Engineering an antibody Fv against a type III secretion protein

The target is a type III secretion protein from Enterobacterales, or possibly one domain of it. Its binding site consists mainly of strands and loops, mixing hydrophobic and charged side chains.

Target sequence: MMTNFPDAVQQLFRRLSLEEPKDNSGLVSLKVGEQGIHITEYPKNKILMFCHIDQAKIDGIPVLFQQNMFSEISLKPILAQEDVNHDWVLWNRQDLNKSSVESLYQQLELLSYSSDQILSGDVTAGKKIPSQGMTMSTRHWYQS

Starting Fv: VH: QITLKESGPTLVKPTQTLTLTCTVSGFSLTSSNVHWIRQPPGKALEWLGVIYFDDDKDYNAAFMSRLTITKDNSKNQVVLTMNNMDPVDTATYYCARDTGPRFIFVYWGQGTLVTVSS VL: DIQMTQSPSSLSASVGDRVTITCKASQDIYNSLAWYQQKPGKAPKLLIYDATNRVTGVPDRFSGSGYGTDFTFTISSLQPEDIATYFCQQGFDAPFTFGQGTKLEIK

Co-folded model of the target and the binder:
């Protein structure tokens, strides 16, 4: 179990074979390809991961709402719109004090996978979404 | 639409307890955090505290000994209780929803002026 | 507590003028800085978040810059409806704190 946000980030980055971030801004960013994933503690004791989805690249917003139906996948990402800029954000969240390195890794991978499904136009619910506990990604993560 | 509205007494005597209610609409208290922020006349805003979606709380240490924030999710109400009011506590009191993932505020109530005097 | 020091406390300018307001944090807050407009008798209105980003619908004459401890808010061409008090707010660490405000008046 993680005790605080810096500890969670440290262990996740070690799991990803990345150097620990050098600042303490409370917002950590990662990339795979051009996809940016942001990690923060919000609200207190919650690990929030999110990425922006360019609306110009999203056809079929109603199809994306279909993906929000009763999924068996833990940490299933949710699509929502920000109040400050009306940007579409794909996000998921878990309790920090109930998390582990592997659950944080799965949170990150599921978010990245779901983002890819949306950007590729393949948004059919449940199709080929990795199950919890699988280390299936060949993704090359790097700091942004 | 998302709204917040403060209600309660506008005049309180020194040493009395202030109770203000923030009634919200257009969002759920089980998925949002509500803050209390006050502004003494002609002065800077002062953050008082927050109640989170999961009932956890944070208080400004300067007020923590006399401040309580509670909520009733089914009534869409967040309640501020502040004991031992003093004339220096005269201010406009606001409730606001933070705009995640940042602690910034797009949605505010209209505010209610509370005057503390004998 | 993180102290936010804002300058100037009041400012008088003509329509069309460029207006600049500064805000200094007592410690590094990175980009966790917001700017608000408040008109008399009204709740504050958020204009800028993350130091530099305009809220959707805010006119592009309003801008923010800075990172770390020193921040600047600019109105590029002052309009009559911009009469208000402007203040910064740090969202980095509780208690979240506000600058004392800059009262902007039009000559």
């Amino acid at each position: 179990m993680m005790t605080n946000f810096p500890d969670a980030v440290q262990q996740l980055f070690r799991r990803l074979s990345l150097e620990e971030p050098k600042d303490n801004s409370g917002l950590v960013s990662l990339k795979v390809g051009e996809q940016g994933i942001h990690i923060t503690e919000y609200p207190k004791n919650k690990i929030l991961m999110f990425c922006h989805i360019d609306q110009a690249k999203i056809d079929g917003i109603p199809v994306l709402f279909q993906q929000n139906m009763f999924s068996e996948i833990s940490l299933k990402p949710i699509l929502a719109q920000e109040d400050v800029n009306h940007d579409w954000v794909l996000w998921n969240r878990q309790d920090l004090n109930k998390s582990s390195v592997e659950s944080l890794y799965q949170q990150l991978e599921l978010l990245s996978y779901s983002s890819d499904q949306i950007l590729s136009g393949d948004v059919t619910a449940g199709k080929k979404i990795p199950s919890q506990g699988m280390t299936m990604s060949t993704r090359h993560w790097y700091q942004s | 639409q998302i709204t917040l509205k403060e209600s309660g007494p506008t005049l309180v005597k020194p040493t009395q307890t202030l109770t203000l209610t923030c009634t919200v609409s257009g969002f759920s208290l089980t998925s949002s955090n509500v803050h209390w922020i006050r502004q003494p006349p002609g002065k800077a805003l002062e953050w008082l505290g927050v109640i989170y979606f999961d009932d956890d709380k944070d208080y400004n240490a300067a007020f923590m000994s006399r401040l309580t924030i509670t909520k009733d999710n089914s009534k869409n109400q967040v309640v501020l209780t502040m004991n031992n009011m003093d004339p220096v506590d005269t201010a406009t009191y606001y409730c606001a929803r933070d705009t995640g993932p940042r602690f910034i505020f797009v949605y505010w109530g209209q505010g209610t002026l509370v005057t503390v005097s004998s | 507590d993180i102290q936010m020091t804002q300058s100037p406390s009041s400012l008088s300018a003509s329509v069309g003028d460029r207006v600049t307001i500064t805000c200094k944090a007592s410690q590094d807050i990175y980009n966790s800085l917001a700017w608000y407009q408040q008109k008399p008798g009204k709740a504050p209105k958020l204009l800028i978040y993350d130091a530099t980003n305009r809220v959707t619908g805010v006119p592009d004459r309003f801008s923010g810059s800075g990172y770390g401890t020193d921040f600047t808010f600019t109105i590029s061409s002052l309009q009559p409806e911009d009469i208000a008090t402007y203040f910064c707010q740090q969202g980095f660490d509780a208690p979240f704190t506000f600058g004392q405000g800059t009262k902007l008046e039009i000559k």

Every structure and binding effect described here is computed, not measured. Numbering is sequential along each chain. Antibody residues carry the prefix VH or VL, and unprefixed residues belong to the target. Each mutant is made from, and compared with, the best design so far, called the reference.

1. VH N33Y, in CDR-H1, is predicted to be an affinity-reducing edit. The asparagine only grazes Y42 and P43, whereas the tyrosine rests against W91 with the Fv in a different pose. The larger ring probably cannot fit the original arrangement, and the starting design remains the reference.

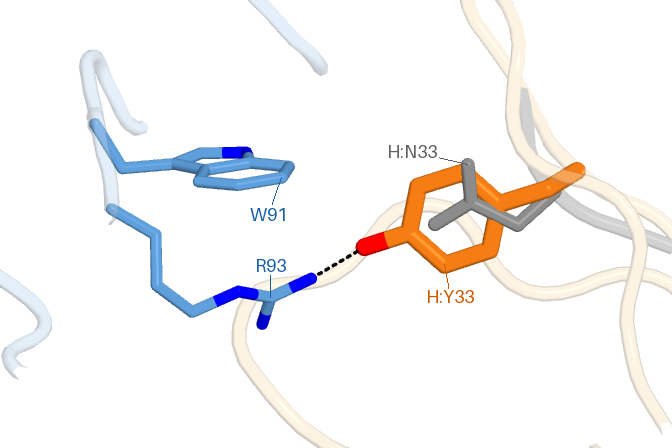
VH N33Y near W91 and R93, with the old side chain in gray, the new one in orange and target residues in blue. The close-ups each come from a single predicted structure, whose polar contacts are dashed; a bond that most other predictions lack is treated as absent in the text.

2. There is reason to expect that VH R97K, in CDR-H3, makes binding much weaker. The arginine forms a salt bridge with D83, and the lysine mutant cannot be placed reliably on the target. Since both are positive, arginine's reach or its broad guanidinium group seems to matter.

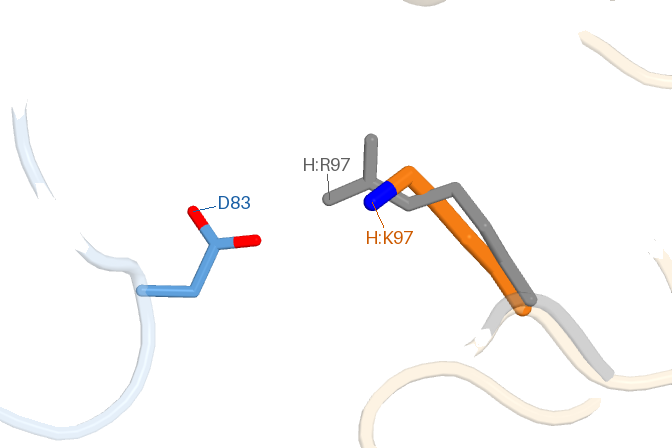
VH R97K laid onto the earlier pose, beside D83.

3. Set against the reference, VH G100Y is predicted to underperform it by far. This CDR-H3 glycine hydrogen-bonds to Y42 through its backbone, and with tyrosine no dependable pose emerges. The loop may lack room for a ring, or need a conformation that glycine adopts most easily.

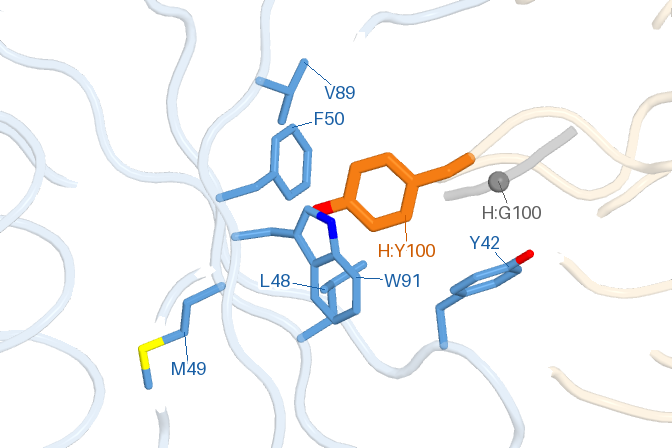
VH G100Y among Y42, L48, F50, V89 and W91.

4. VH D54P, in CDR-H2, seems to diminish predicted affinity. The aspartate's salt bridge to K46 disappears, and proline finds no lasting partner. As the pose shifts, VH F53 trades P43 and R93 for I78, and VH G100 loses its bond to Y42. New packing by VH I104 and VH V106 against V84 apparently does not compensate.

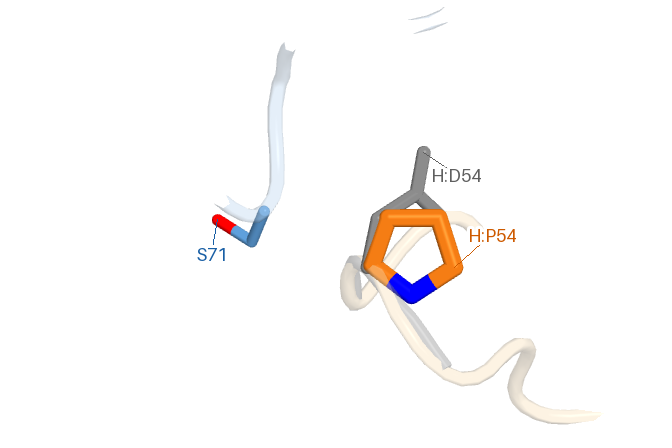
VH D54P shown with S71.

5. VH D54S is modelled as a strongly affinity-reducing edit. Serine is polar but cannot replace the salt bridge to K46, and the pose becomes uncertain. Both mutants at this position suggest that the charge matters here, although the contacts do not explain why serine fares worse than proline.

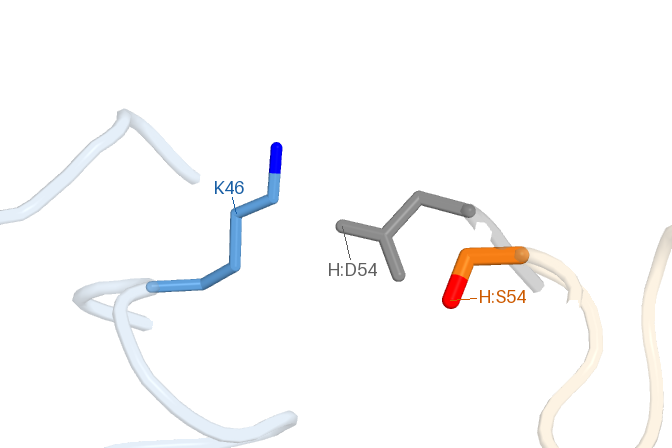
VH D54S shown with K46.

6. VH R102Y, in CDR-H3, is expected to make binding much weaker. The arginine pairs with E82, while the tyrosine mutant yields no trustworthy complex. A neutral ring is presumably a poor substitute for a positive charge facing this carboxylate.

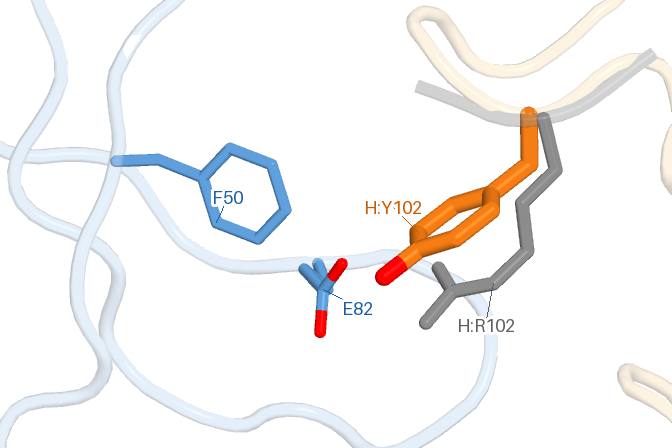
VH R102Y laid onto the earlier pose, near F50 and E82.

7. VL T56L, in CDR-L2, is predicted to match the reference. Leucine keeps the main-chain hydrogen bond with V84 and the packing against H86. It gives up threonine's second bond to the V84 backbone but adds contact with N85, apparently an even exchange. The edit is not carried forward.

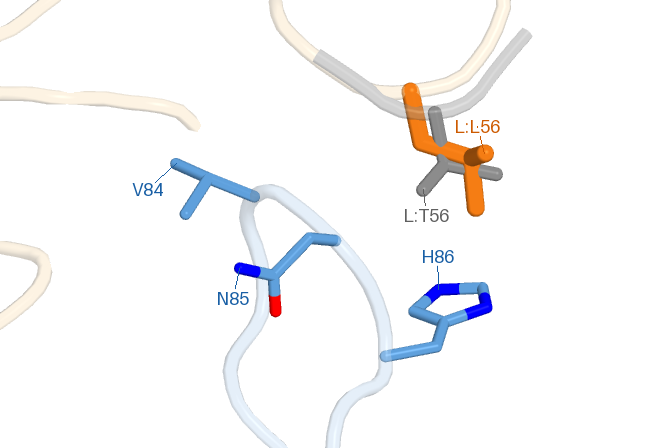
VL T56L beside V84, N85 and H86.

8. VH D58E, in CDR-H2, seems to leave computed affinity intact. Either acid merely brushes K44, so the extra methylene gains no salt bridge. The bond from VH G100 to Y42 drops out at no evident cost, and the reference keeps its aspartate.

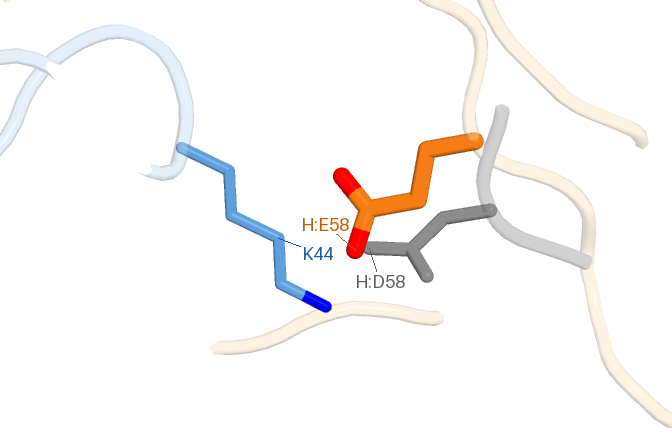
VH D58E shown with K44.

9. In the modelled complex, VL F92L is an affinity-reducing edit. This CDR-L3 phenylalanine lies just within reach of N24 and S25, and leucine makes no consistent contact. So faint an interaction does not readily explain the loss.

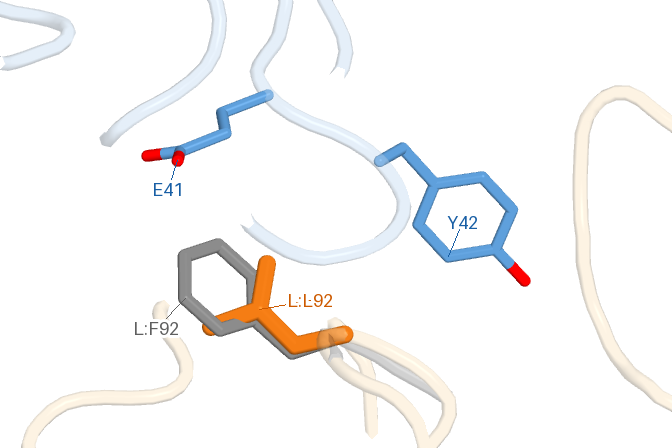
VL F92L shown with E41 and Y42.

10. There is reason to expect that VL Y30W, in CDR-L1, makes binding weaker. Tyrosine lies against N24 and S25, but tryptophan settles on S25 and G26, and the pose shifts. VH Y52 and VH F53 leave P43 for other partners, and VH D54 loses its salt bridge to K46. Extra bulk on one chain thus appears to displace the other.

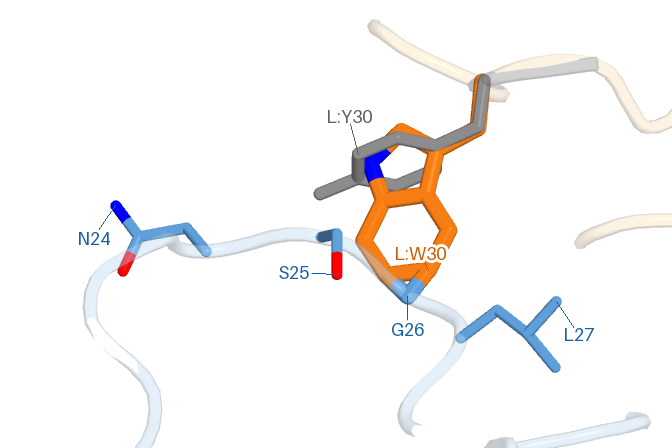
VL Y30W beside N24, S25, G26 and L27.

11. Compared with the reference, VL T56S is predicted to underperform. Serine retains the main-chain bond with V84 but loses the second hydrogen bond and the H86 contact. Elsewhere, VH F53 leaves P43 and VH P101 leaves Y42. Because leucine is tolerated, enough bulk to reach H86 probably matters more than a hydroxyl.

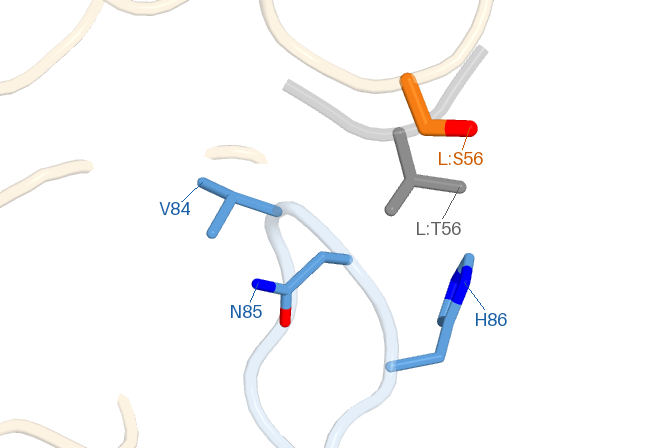
VL T56S beside V84, N85 and H86.

12. VH P101M, in CDR-H3, seems to enhance predicted affinity. Proline touches Y42, L48 and F50, whereas methionine spreads over L48, F50, E82, V89 and W91, and its backbone hydrogen-bonds to R93. The long, flexible side chain plausibly fills this largely hydrophobic strand surface better. The pose shifts, costing CDR-H2 contacts with P43 and R93, while Y42 gains packing from VH R102 and backbone hydrogen bonds from VH F103 and VL G91. This mutant becomes the reference.

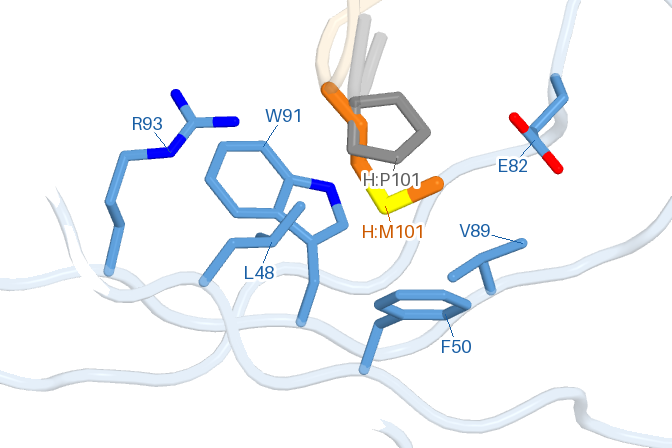
VH P101M among L48, F50, E82, V89, W91 and R93.

13. VH G100P is computed to be a strongly affinity-reducing edit. The glycine now only skims W91 and R93, yet proline leaves the Fv without a reliable pose. Together with the tyrosine mutant, this suggests that the loop depends on glycine's small size or backbone freedom.

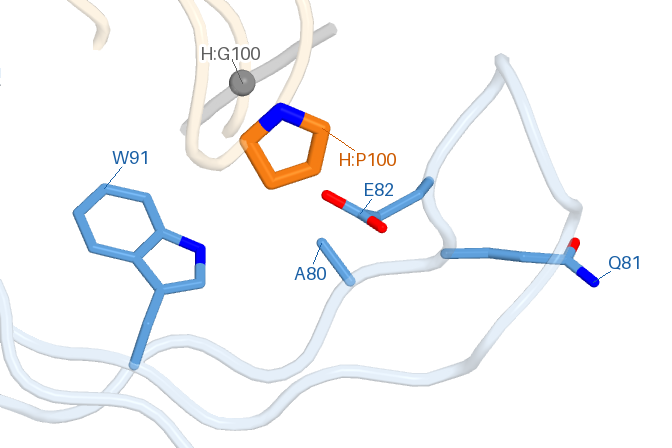
VH G100P near A80, Q81, E82 and W91.

14. VH F103W, in CDR-H3, is expected to weaken binding greatly. Phenylalanine sits against Y42 and P43 and makes a backbone hydrogen bond to Y42, but tryptophan keeps only the P43 contact. VL G91 also loses its bond to Y42, and VH T99 its contact with D83. The indole may be too large for the loop to seat closely.

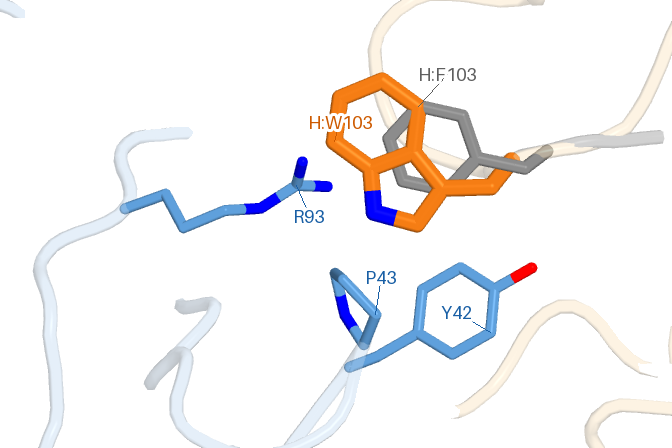
VH F103W near Y42, P43 and R93.

15. VL F92E is predicted to fall far short of the reference. In the current pose, phenylalanine leans on K44 and shares a main-chain hydrogen bond with it. Glutamate forms no salt bridge to that lysine and scarcely reaches Y42 and P43 as the pose shifts. With leucine also unfavorable earlier, the position seems to prefer an aromatic ring.

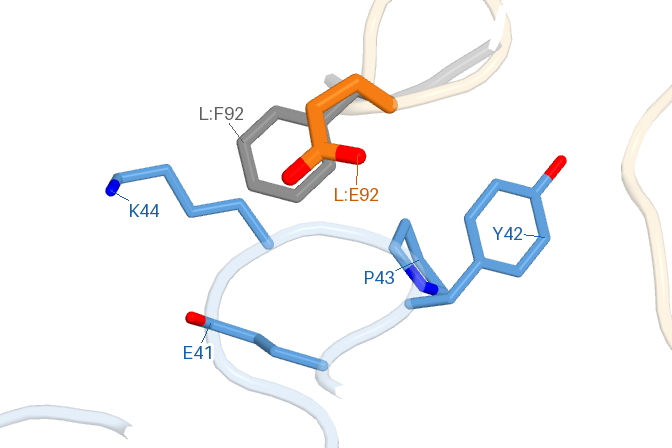
VL F92E beside E41, Y42, P43 and K44.

16. VH F103M seems to leave modelled affinity intact. Methionine loses the packing against Y42 but keeps the backbone bond to it and the P43 contact. Elsewhere, VL F96 reaches P43 and VH D56 approaches the like-charged D95. The contrast with tryptophan suggests that preserving the backbone bond counts for more than aromaticity. The reference keeps phenylalanine.

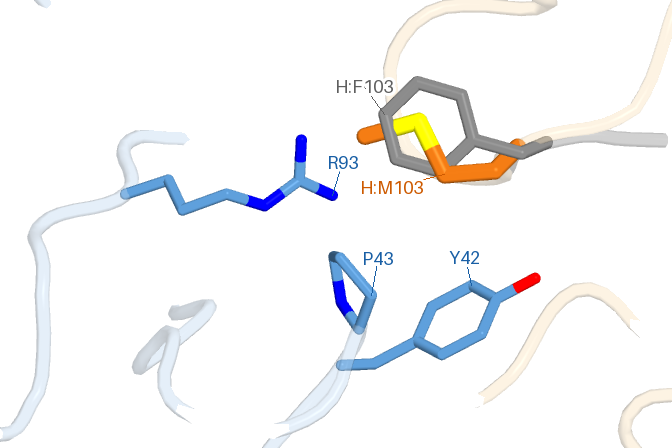
VH F103M near Y42, P43 and R93.

17. VL S32Y, in CDR-L1, is predicted to be a strongly affinity-enhancing edit. Serine contacts Y42, and tyrosine keeps that contact while adding a hydrogen bond to T40. Further bonds form from VL Q27 to K44 and from VL Y30 to E41. This firmer hold by VL apparently outweighs the lost contacts of VH T99 with D83, VH M101 with E82 and VL G91 with Y42. The edit is carried forward.

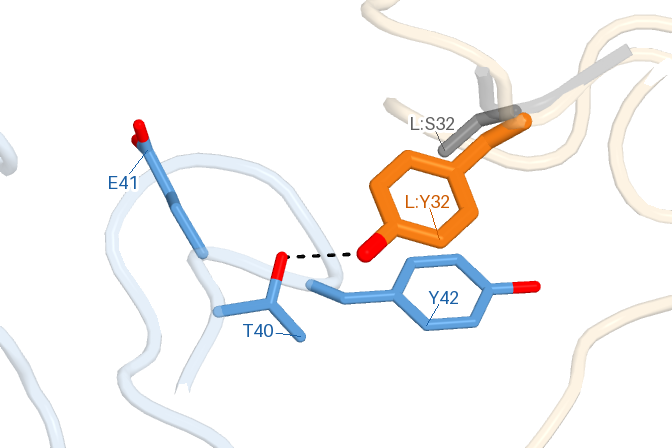
VL S32Y beside T40, E41 and Y42.

The best design is VH P101M + VL S32Y. It is predicted to bind far better than the starting Fv, and its interface is modelled with confidence.

Final Fv: VH: QITLKESGPTLVKPTQTLTLTCTVSGFSLTSSNVHWIRQPPGKALEWLGVIYFDDDKDYNAAFMSRLTITKDNSKNQVVLTMNNMDPVDTATYYCARDTGMRFIFVYWGQGTLVTVSS VL: DIQMTQSPSSLSASVGDRVTITCKASQDIYNYLAWYQQKPGKAPKLLIYDATNRVTGVPDRFSGSGYGTDFTFTISSLQPEDIATYFCQQGFDAPFTFGQGTKLEIK

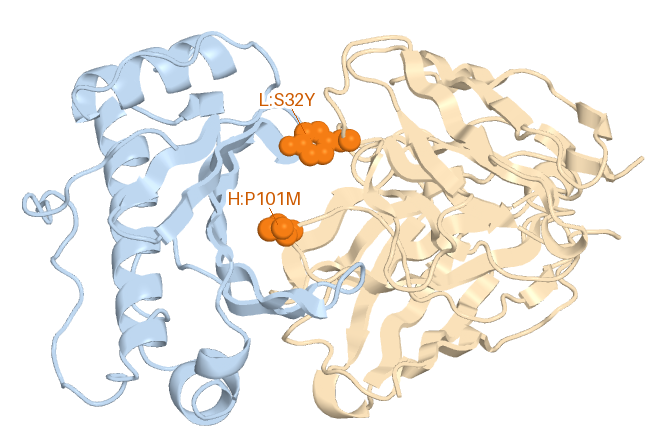
The final complex, with the target in pale blue, the Fv in pale orange, and VH M101 and VL Y32 as orange spheres.

Against this target, the predictions favor an interface centered on CDR-H3. A long, flexible hydrophobic side chain at VH 101 covers L48, F50, V89 and W91, while arginines at VH 97 and VH 102 pair with D83 and E82. Glycine is preferred at VH 100, and phenylalanine or methionine at VH 103 preserves the backbone bond to Y42.

On VL, they favor tyrosines at VL 30 and VL 32 to hydrogen-bond with E41 and T40, phenylalanine at VL 92 against K44, and threonine or leucine at VL 56 to reach H86. They argue against replacing either arginine or the glycine, and against larger rings at VH 33, VH 103 and VL 30. Aspartate at VH 54 is favored in the starting pose, but its salt bridge to K46 is absent from the final model, so a position's role needs another look whenever the pose moves.